Student: One methionine stands out at this site, on a target strand where both antibody chains touch it. The target is the copper chaperone PCu(A)C from Oceanospirillaceae, and the binder is an antibody Fv.

Target: MKKLITLLSALTLSVSVFAEVEVNHPYARAVPPGQPNSAAFMMLKNHSSDAVALTSAESSVAKAVELHTHTQADGVMKMRRISEIDIAANTTVELKPGGHHIMLIGLNRNLAIDETIDLKLNFNDGSSQQLEVKVQDVMTAMSKKHSH

Starting design: VH: QVQLVQSGAEVKKPGSSVKVSCKASGGSFSDFAYGWVRQAPGQGLEWVGSVDAIYGTTNYARKFQGRVTITADKSSNIAYMELTSLRFEDTAVYYCAREMGYEYEGVIFNFGSALAVWGQGTTVTVSS VL: QSALTQPPSASGSPGQSVTISCTGTYNDVKRLSSVSWYQQHAGKVPKLMIFEVSVRFSGVPDRFSGSKSGNTASLTVSGLQAEDEADYYCSSYDYSNGRYVFGGGTKLTVL

Co-folded model of the target and the binder:
Amino acid sequence: MKKLITLLSALTLSVSVFAEVEVNHPYARAVPPGQPNSAAFMMLKNHSSDAVALTSAESSVAKAVELHTHTQADGVMKMRRISEIDIAANTTVELKPGGHHIMLIGLNRNLAIDETIDLKLNFNDGSSQQLEVKVQDVMTAMSKKHSH
Amino acid sequence: QVQLVQSGAEVKKPGSSVKVSCKASGGSFSDFAYGWVRQAPGQGLEWVGSVDAIYGTTNYARKFQGRVTITADKSSNIAYMELTSLRFEDTAVYYCAREMGYEYEGVIFNFGSALAVWGQGTTVTVSS
Amino acid sequence: QSALTQPPSASGSPGQSVTISCTGTYNDVKRLSSVSWYQQHAGKVPKLMIFEVSVRFSGVPDRFSGSKSGNTASLTVSGLQAEDEADYYCSSYDYSNGRYVFGGGTKLTVL
Repeated sequence: MKKLITLLSALTLSVSVFAEVEVNHPYARAVPPGQPNSAAFMMLKNHSSDAVALTSAESSVAKAVELHTHTQADGVMKMRRISEIDIAANTTVELKPGGHHIMLIGLNRNLAIDETIDLKLNFNDGSSQQLEVKVQDVMTAMSKKHSH
Repeated sequence: QVQLVQSGAEVKKPGSSVKVSCKASGGSFSDFAYGWVRQAPGQGLEWVGSVDAIYGTTNYARKFQGRVTITADKSSNIAYMELTSLRFEDTAVYYCAREMGYEYEGVIFNFGSALAVWGQGTTVTVSS
Repeated sequence: QSALTQPPSASGSPGQSVTISCTGTYNDVKRLSSVSWYQQHAGKVPKLMIFEVSVRFSGVPDRFSGSKSGNTASLTVSGLQAEDEADYYCSSYDYSNGRYVFGGGTKLTVL
């Protein structure tokens, strides 16, 4: 969590009260050894008076990182790529199981509980945030305080 | 719609073995993982173990380790659970269940989260 | 000897809300993980209601909701109806060893 907000408000010549998204409680889903994919979840809080969108993400642990949504049929959760996740002005969007999420595709190592991964978030306002994300078990929308 | 149809009731003596089958029909078998859950009379649900039909990986509850073998036969679309050295306490209804699947671009993978589709159960009675 | 503790019973009147808890015990259960909830009517096969803590299984009414706080997961049934009378089981999956554990179950009575 130490690098939760790494990119500052260096949004340029336009002055705004808040130009960045606050990331809360980011985590990567622990998965069984040998699984090719995982996901990352978090709360994205837009402090600004302008809508912002998460447009892409990157991580060294996966061949590809995509933004996804899902549907359910016959005991299968079907995931599909989406181009962005919109975060309205002064709102919070939750990336969660059963909702929008960040998909880690083609893992190059196992993701075991308490390990960390890198995750870079890119927003449509040109900002980005570099995160160190802990691998944890699946949680609800609001991660409660955890013992480390 | 996938259905899991289990083999019929069994009456067994202590010390013997039972092998319960679970056939998937009306849907895919080999892309999923299958769990086994038992329920003794008047008792709660107890997980026995699972097999990943995609990778062949098995996991067993600690109390059954050494007495249970769970397999998946892709050619027949049947999962099996064999329990050996039967005791009176093994009297239960044994359920098979297909785990929740996660699909991306036509490929199903398994995070291991929940038992989505259940068979009808197989009553195993261990009696002298 | 359940690693997940549930109250043995719960009750409510039609139209009310009832919450059933599922608490992990000791160190391993501090990481109450991918939690699922199952409904079992008397003499029937269990049905998946909630998985991954809060995701409703397909076809489950939105009056069923799941949550987690610390090492306690909760199933809330709002707008209680007579057909909700059943046994409810929580389950947790530990990805590190590939094992599930079940709670002892809660008998929900609709008054």

Tutor: That is target M77. HC and LC mark the binder's heavy and light chains, each numbered sequentially. All structures and binding outcomes here are computer predictions, not measurements.

Student: What happens with HC Y102->W and LC V55->L?

Tutor: The pair is predicted to impair binding greatly. In CDR-H3, W102 keeps target M77 and adds M79, while LC L55 still meets target P97 and G98. HC M100 loses target Q72, but the contacts hardly explain so large a drop.

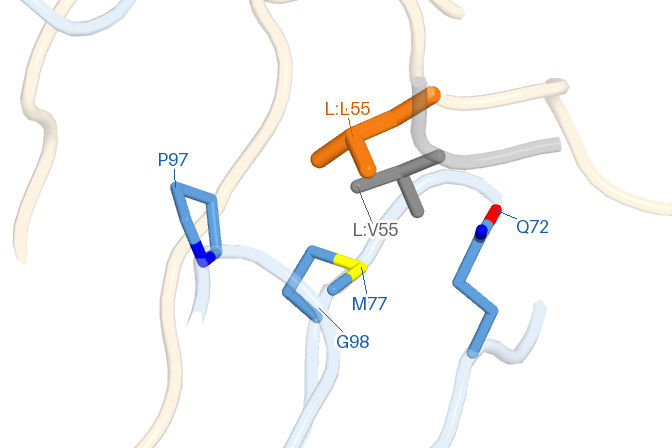
LC V55->L near target P97 and G98, with the old side chain gray, the new one orange and target residues blue. In every panel, a dashed line is a polar contact in that particular model; the text follows the consensus of the predictions, so the two can differ.

Student: And HC G101->S with LC Y95->R?

Tutor: This variant is predicted to bind more weakly. S101 keeps its backbone hydrogen bonds to target G75 and M77. In CDR-L3, R95 gives up nonpolar contact with target A30, V31, P32 and I113. It forms a salt bridge with target D137 but approaches the like-charged R29, probably a poor trade.

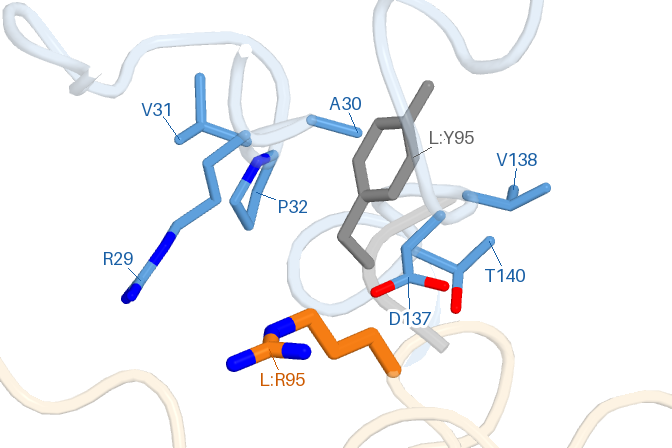
LC Y95->R near target R29, P32 and D137.

Student: What about HC F32->Q and R98->K, with LC E52->V and Y93->R?

Tutor: Predicted binding is far weaker, and no reliable placement emerges. Originally HC F32 touches target V76, HC R98 bonds to the target D74 backbone, and LC E52 pairs with target R29. Valine cannot make that salt bridge, though no single mutation can be blamed.

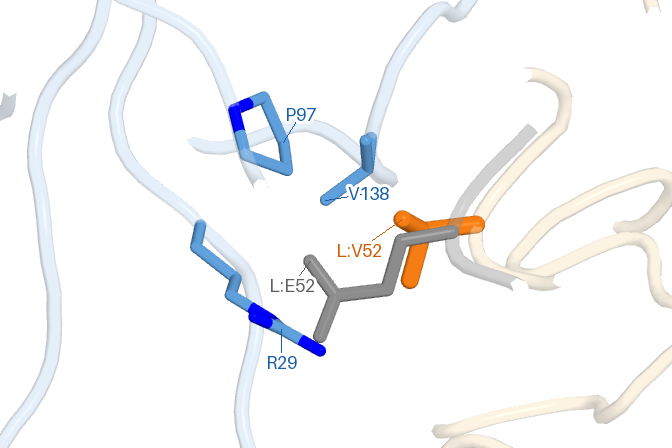
LC E52->V near target R29, P97 and V138.

Student: HC E103->L and G112->E, plus LC Y95->E?

Tutor: These are predicted to impair binding severely, again leaving the complex uncertain. HC E103 normally bonds backbone to backbone with target M77 and M79, and lies against K78. Leucine removes a negative charge beside that lysine, while LC E95 brings one to a nonpolar patch. Either might hurt.

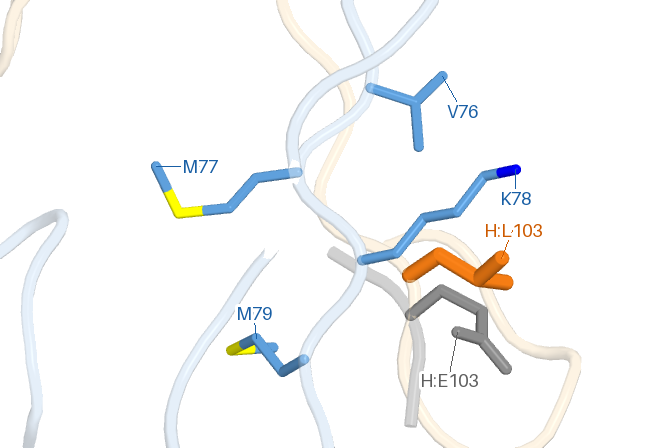
HC E103->L beside target M77, K78 and M79.

Student: How do HC I54->K and G101->S fare with LC F57->P and Y95->V?

Tutor: They are predicted to improve binding, and this variant becomes the current lead. LC V95 keeps the tyrosine's contacts with target A30, V31, P32 and I113, suggesting that a small nonpolar residue suffices. HC S101 retains its backbone bonds, and K54 makes no lasting contact. LC P57 leaves target G75 and grazes Q72, while HC M100 loses contacts. The source of the gain is unclear.

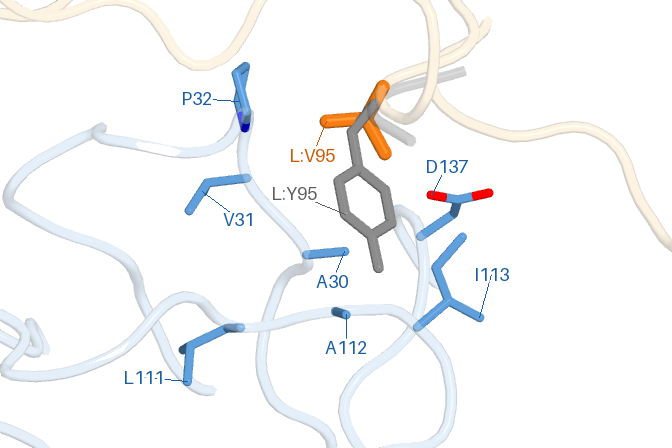
LC Y95->V near target A30, V31, P32 and I113.

Student: Adding HC Y55->D and F111->W, with LC S34->A?

Tutor: The variant is predicted to bind more tightly, so all three carry forward. In CDR-H3, W111 keeps the phenylalanine's contacts with target R29, V31, N37 and S38, and extends to P32, Q35, M79 and M103. It also bonds to the target N37 backbone, which phenylalanine's ring cannot do. The other mutations alter only faint contacts, making tryptophan the likely, though not isolated, cause.

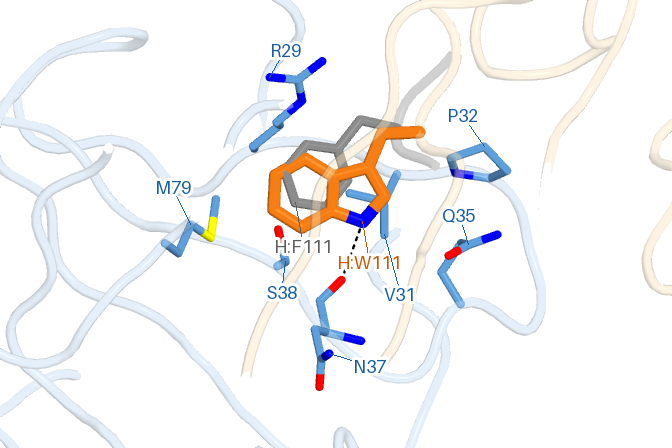
HC F111->W among target R29, V31, N37 and S38.

Student: What of HC R98->Y and S101->D, with LC S33->N?

Tutor: Much weaker binding is predicted. HC Y98 still bonds to target D74, and LC N33 still touches D137. However, HC D101 loses the backbone bond to target G75, and the HC changes make the surface near that acidic D74 more negative. Both effects may contribute.

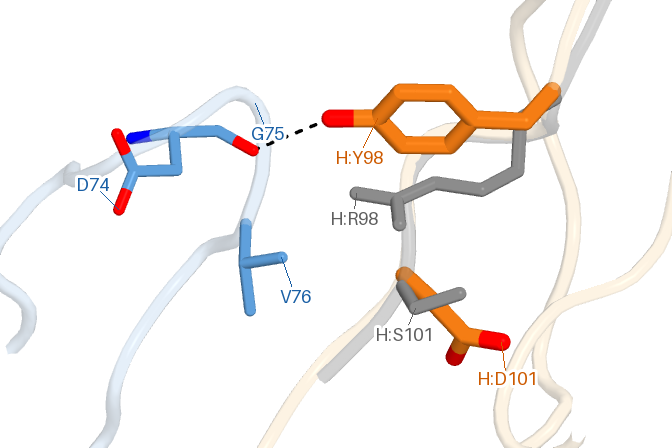
HC S101->D and R98->Y near target D74, G75 and V76.

Student: HC R98->K and F109->Y, with LC S58->V?

Tutor: This set is predicted to impair binding. HC K98 and LC V58 preserve the bonds to target D74 and Q72. HC Y109 leaves target M79 and M103 for P36 and a bond to N37, while HC W111 loses its N37 backbone bond. The added hydroxyl may be disrupting that neighbor.

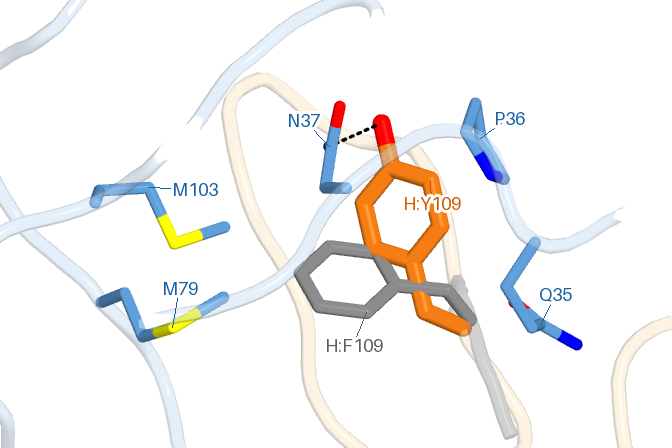
HC F109->Y near target P36, N37, M79 and M103.

Student: And HC M100->L with A114->G?

Tutor: Together they are predicted to improve binding, and both join the current lead. L100 only brushes target G75 and M77, where methionine rested against G75 and V76, and G114 has no stable contact. Elsewhere, HC F109 gains target P36 and N37, and the HC W111 backbone bonds to R29. The benefit may come indirectly, from CDR-H3 settling differently.

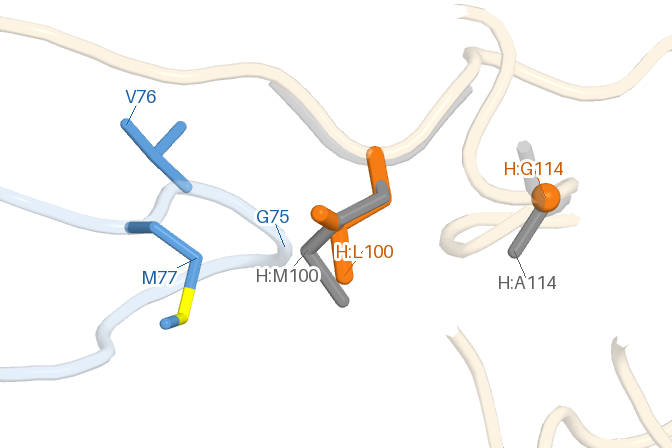
HC M100->L and A114->G with target G75, V76 and M77.

Student: What do HC W111->L and LC P57->T do?

Tutor: They are predicted to impair binding sharply. L111 keeps target R29 and V31 but loses N37, S38 and A39, including the N37 backbone bond. LC T57 grazes target Q72 just as proline does, so losing the broad ring is the likelier cause.

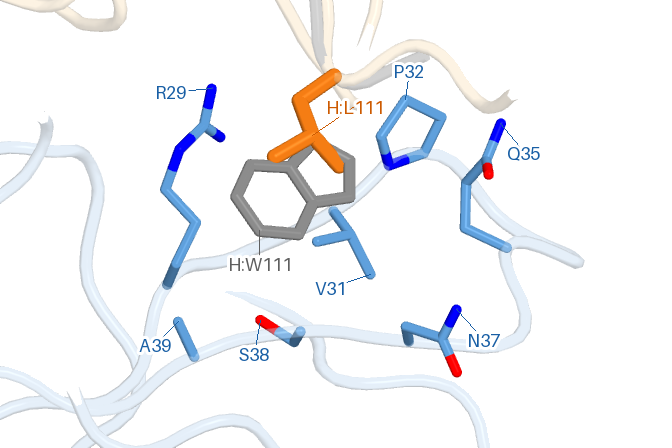
HC W111->L among target R29, V31, N37, S38 and A39.

Student: HC F109->V and A116->S, with LC S58->L?

Tutor: This variant is predicted to bind far more weakly. HC V109 merely skims target Q35 and N37, losing P36 and M103, and HC W111 loses its R29 bond. The other mutations preserve their contacts, so valine may simply be too short.

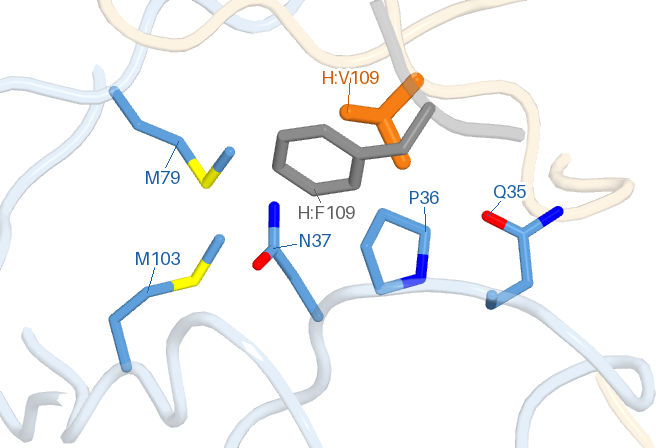
HC F109->V near target P36, N37 and M103.

Student: How about HC Y104->I and F109->P, with LC F51->L and P57->R?

Tutor: Predicted binding falls steeply. HC I104 loses the tyrosine's bond to target E66 and its contacts with H68 and I105, shifting toward N37 and M103. HC P109 only grazes target Q35, and LC L51 keeps M77 but loses Q72. With several aromatic rings gone, the cost cannot be apportioned.

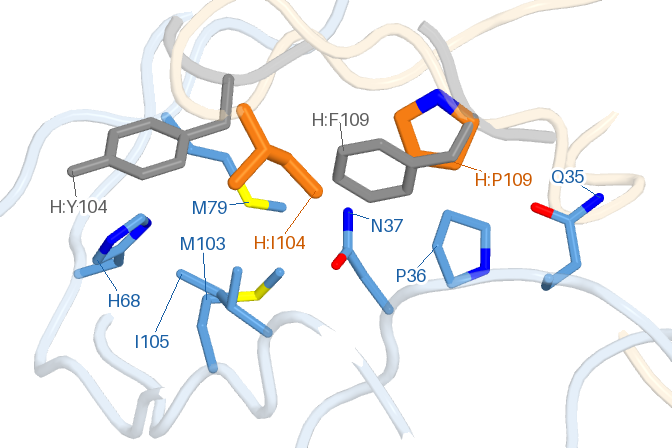
HC Y104->I and F109->P near target N37, H68, M79 and M103.

Student: HC L100->N with LC V53->R?

Tutor: These are predicted to impair binding markedly. HC N100 touches target G75, while in CDR-L2, R53 keeps target V138 but loses M139. A charged side chain probably suits that nonpolar pair poorly, although asparagine could also unsettle CDR-H3.

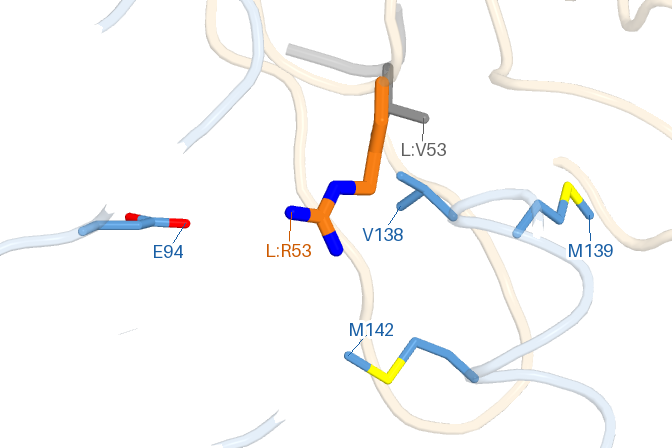
LC V53->R near target V138 and M139.

Student: And HC N110->S, with LC V55->W and R56->K?

Tutor: The prediction is much weaker binding. HC S110 and LC K56 keep their backbone bonds to target Q35 and Q72. LC W55 leaves target P97 and reaches H70 and M77, while LC F51 loses Q72. Both leucine and tryptophan at LC 55 accompany large losses, hinting at limited room.

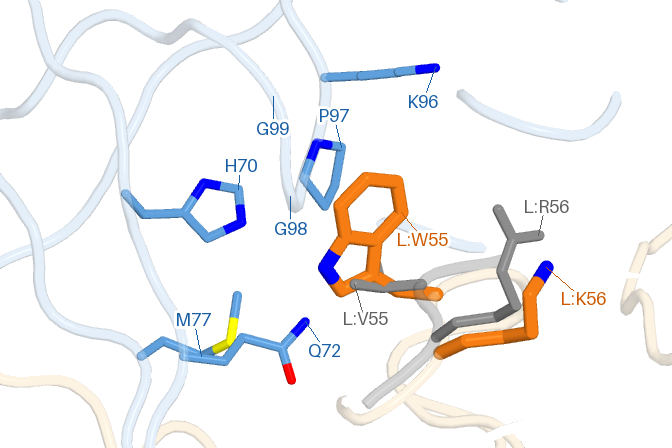
LC V55->W and R56->K near target H70, Q72, M77 and P97.

Student: What about HC R98->P and S101->R, with LC A34->T?

Tutor: It is predicted to bind more weakly. HC P98 loses the bond to target D74, and LC T34 has only faint contact. HC R101, like aspartate earlier, bonds to target M77 but not G75. Since opposite charges lose the same bond, size may matter more than charge here.

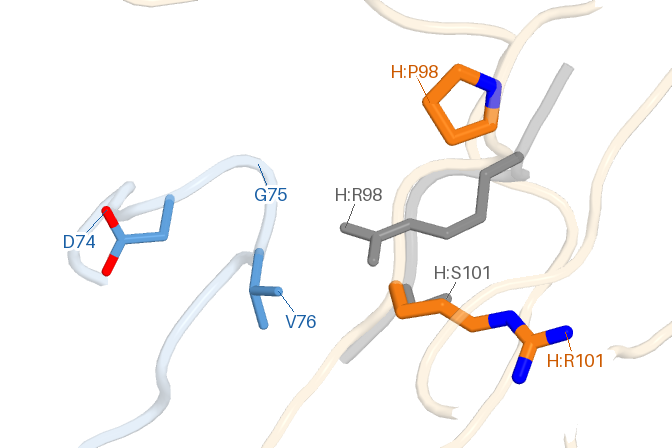
HC S101->R and R98->P near target D74, G75 and V76.

Student: HC Y104->I, with LC L32->D and P57->Q?

Tutor: This combination is predicted to impair binding greatly. HC I104 keeps target H68, M79 and I105 this time, but again loses E66, suggesting that the tyrosine hydroxyl matters. LC D32 also sits near the like-charged target D137, and repulsion may add to the loss.

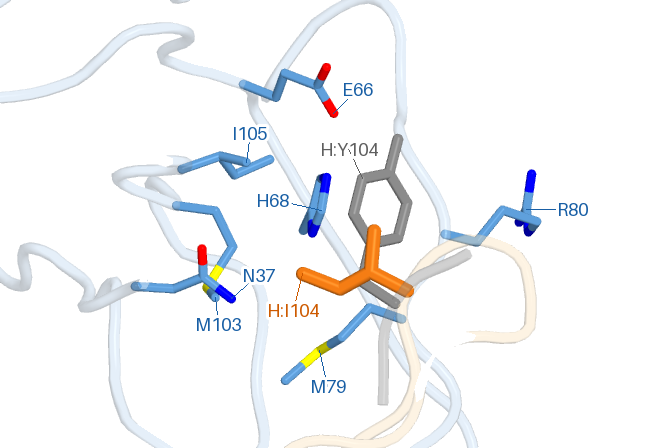
HC Y104->I near target E66, H68, M79 and I105.

Student: Which design is best overall?

Tutor: The current lead, with HC I54->K, Y55->D, M100->L, G101->S, F111->W and A114->G, and LC S34->A, F57->P and Y95->V. It is predicted to bind far more tightly than the start, with a confidently modelled interface.

Final design: VH: QVQLVQSGAEVKKPGSSVKVSCKASGGSFSDFAYGWVRQAPGQGLEWVGSVDAKDGTTNYARKFQGRVTITADKSSNIAYMELTSLRFEDTAVYYCARELSYEYEGVIFNWGSGLAVWGQGTTVTVSS VL: QSALTQPPSASGSPGQSVTISCTGTYNDVKRLSAVSWYQQHAGKVPKLMIFEVSVRPSGVPDRFSGSKSGNTASLTVSGLQAEDEADYYCSSYDVSNGRYVFGGGTKLTVL

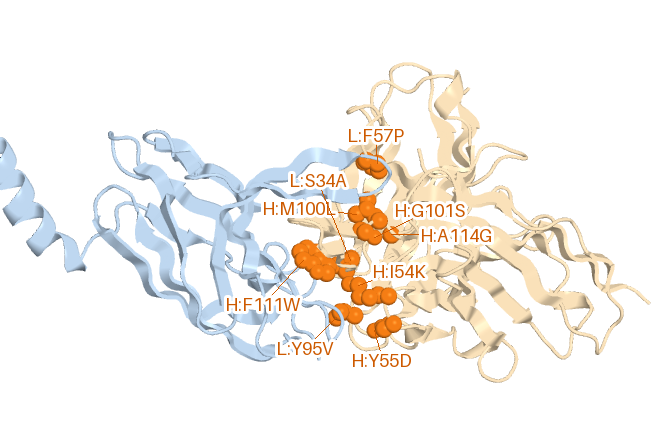
The final complex, with target pale blue, binder pale orange and side chains that differ from the start as orange spheres.

Student: So what does this target want from a binder?

Tutor: Mutations come in groups, so preferences for single positions are inferences. The predictions favor a CDR-H3 whose backbone pairs with target G75, M77 and M79, with a small residue at HC 101 and glutamate retained at 103. They also favor HC R98 by target D74, Y104 bonding to E66, F109 against P36 and M103, and W111 spanning R29 to A39.

On the LC, they favor E52 opposite target R29, and compact nonpolar residues at 53, 55 and 95, facing target M139, P97 and P32 respectively. They disfavor shrinking the CDR-H3 aromatics, enlarging HC 101 or LC 55, putting charges on the nonpolar patches, and placing an acid beside target D137.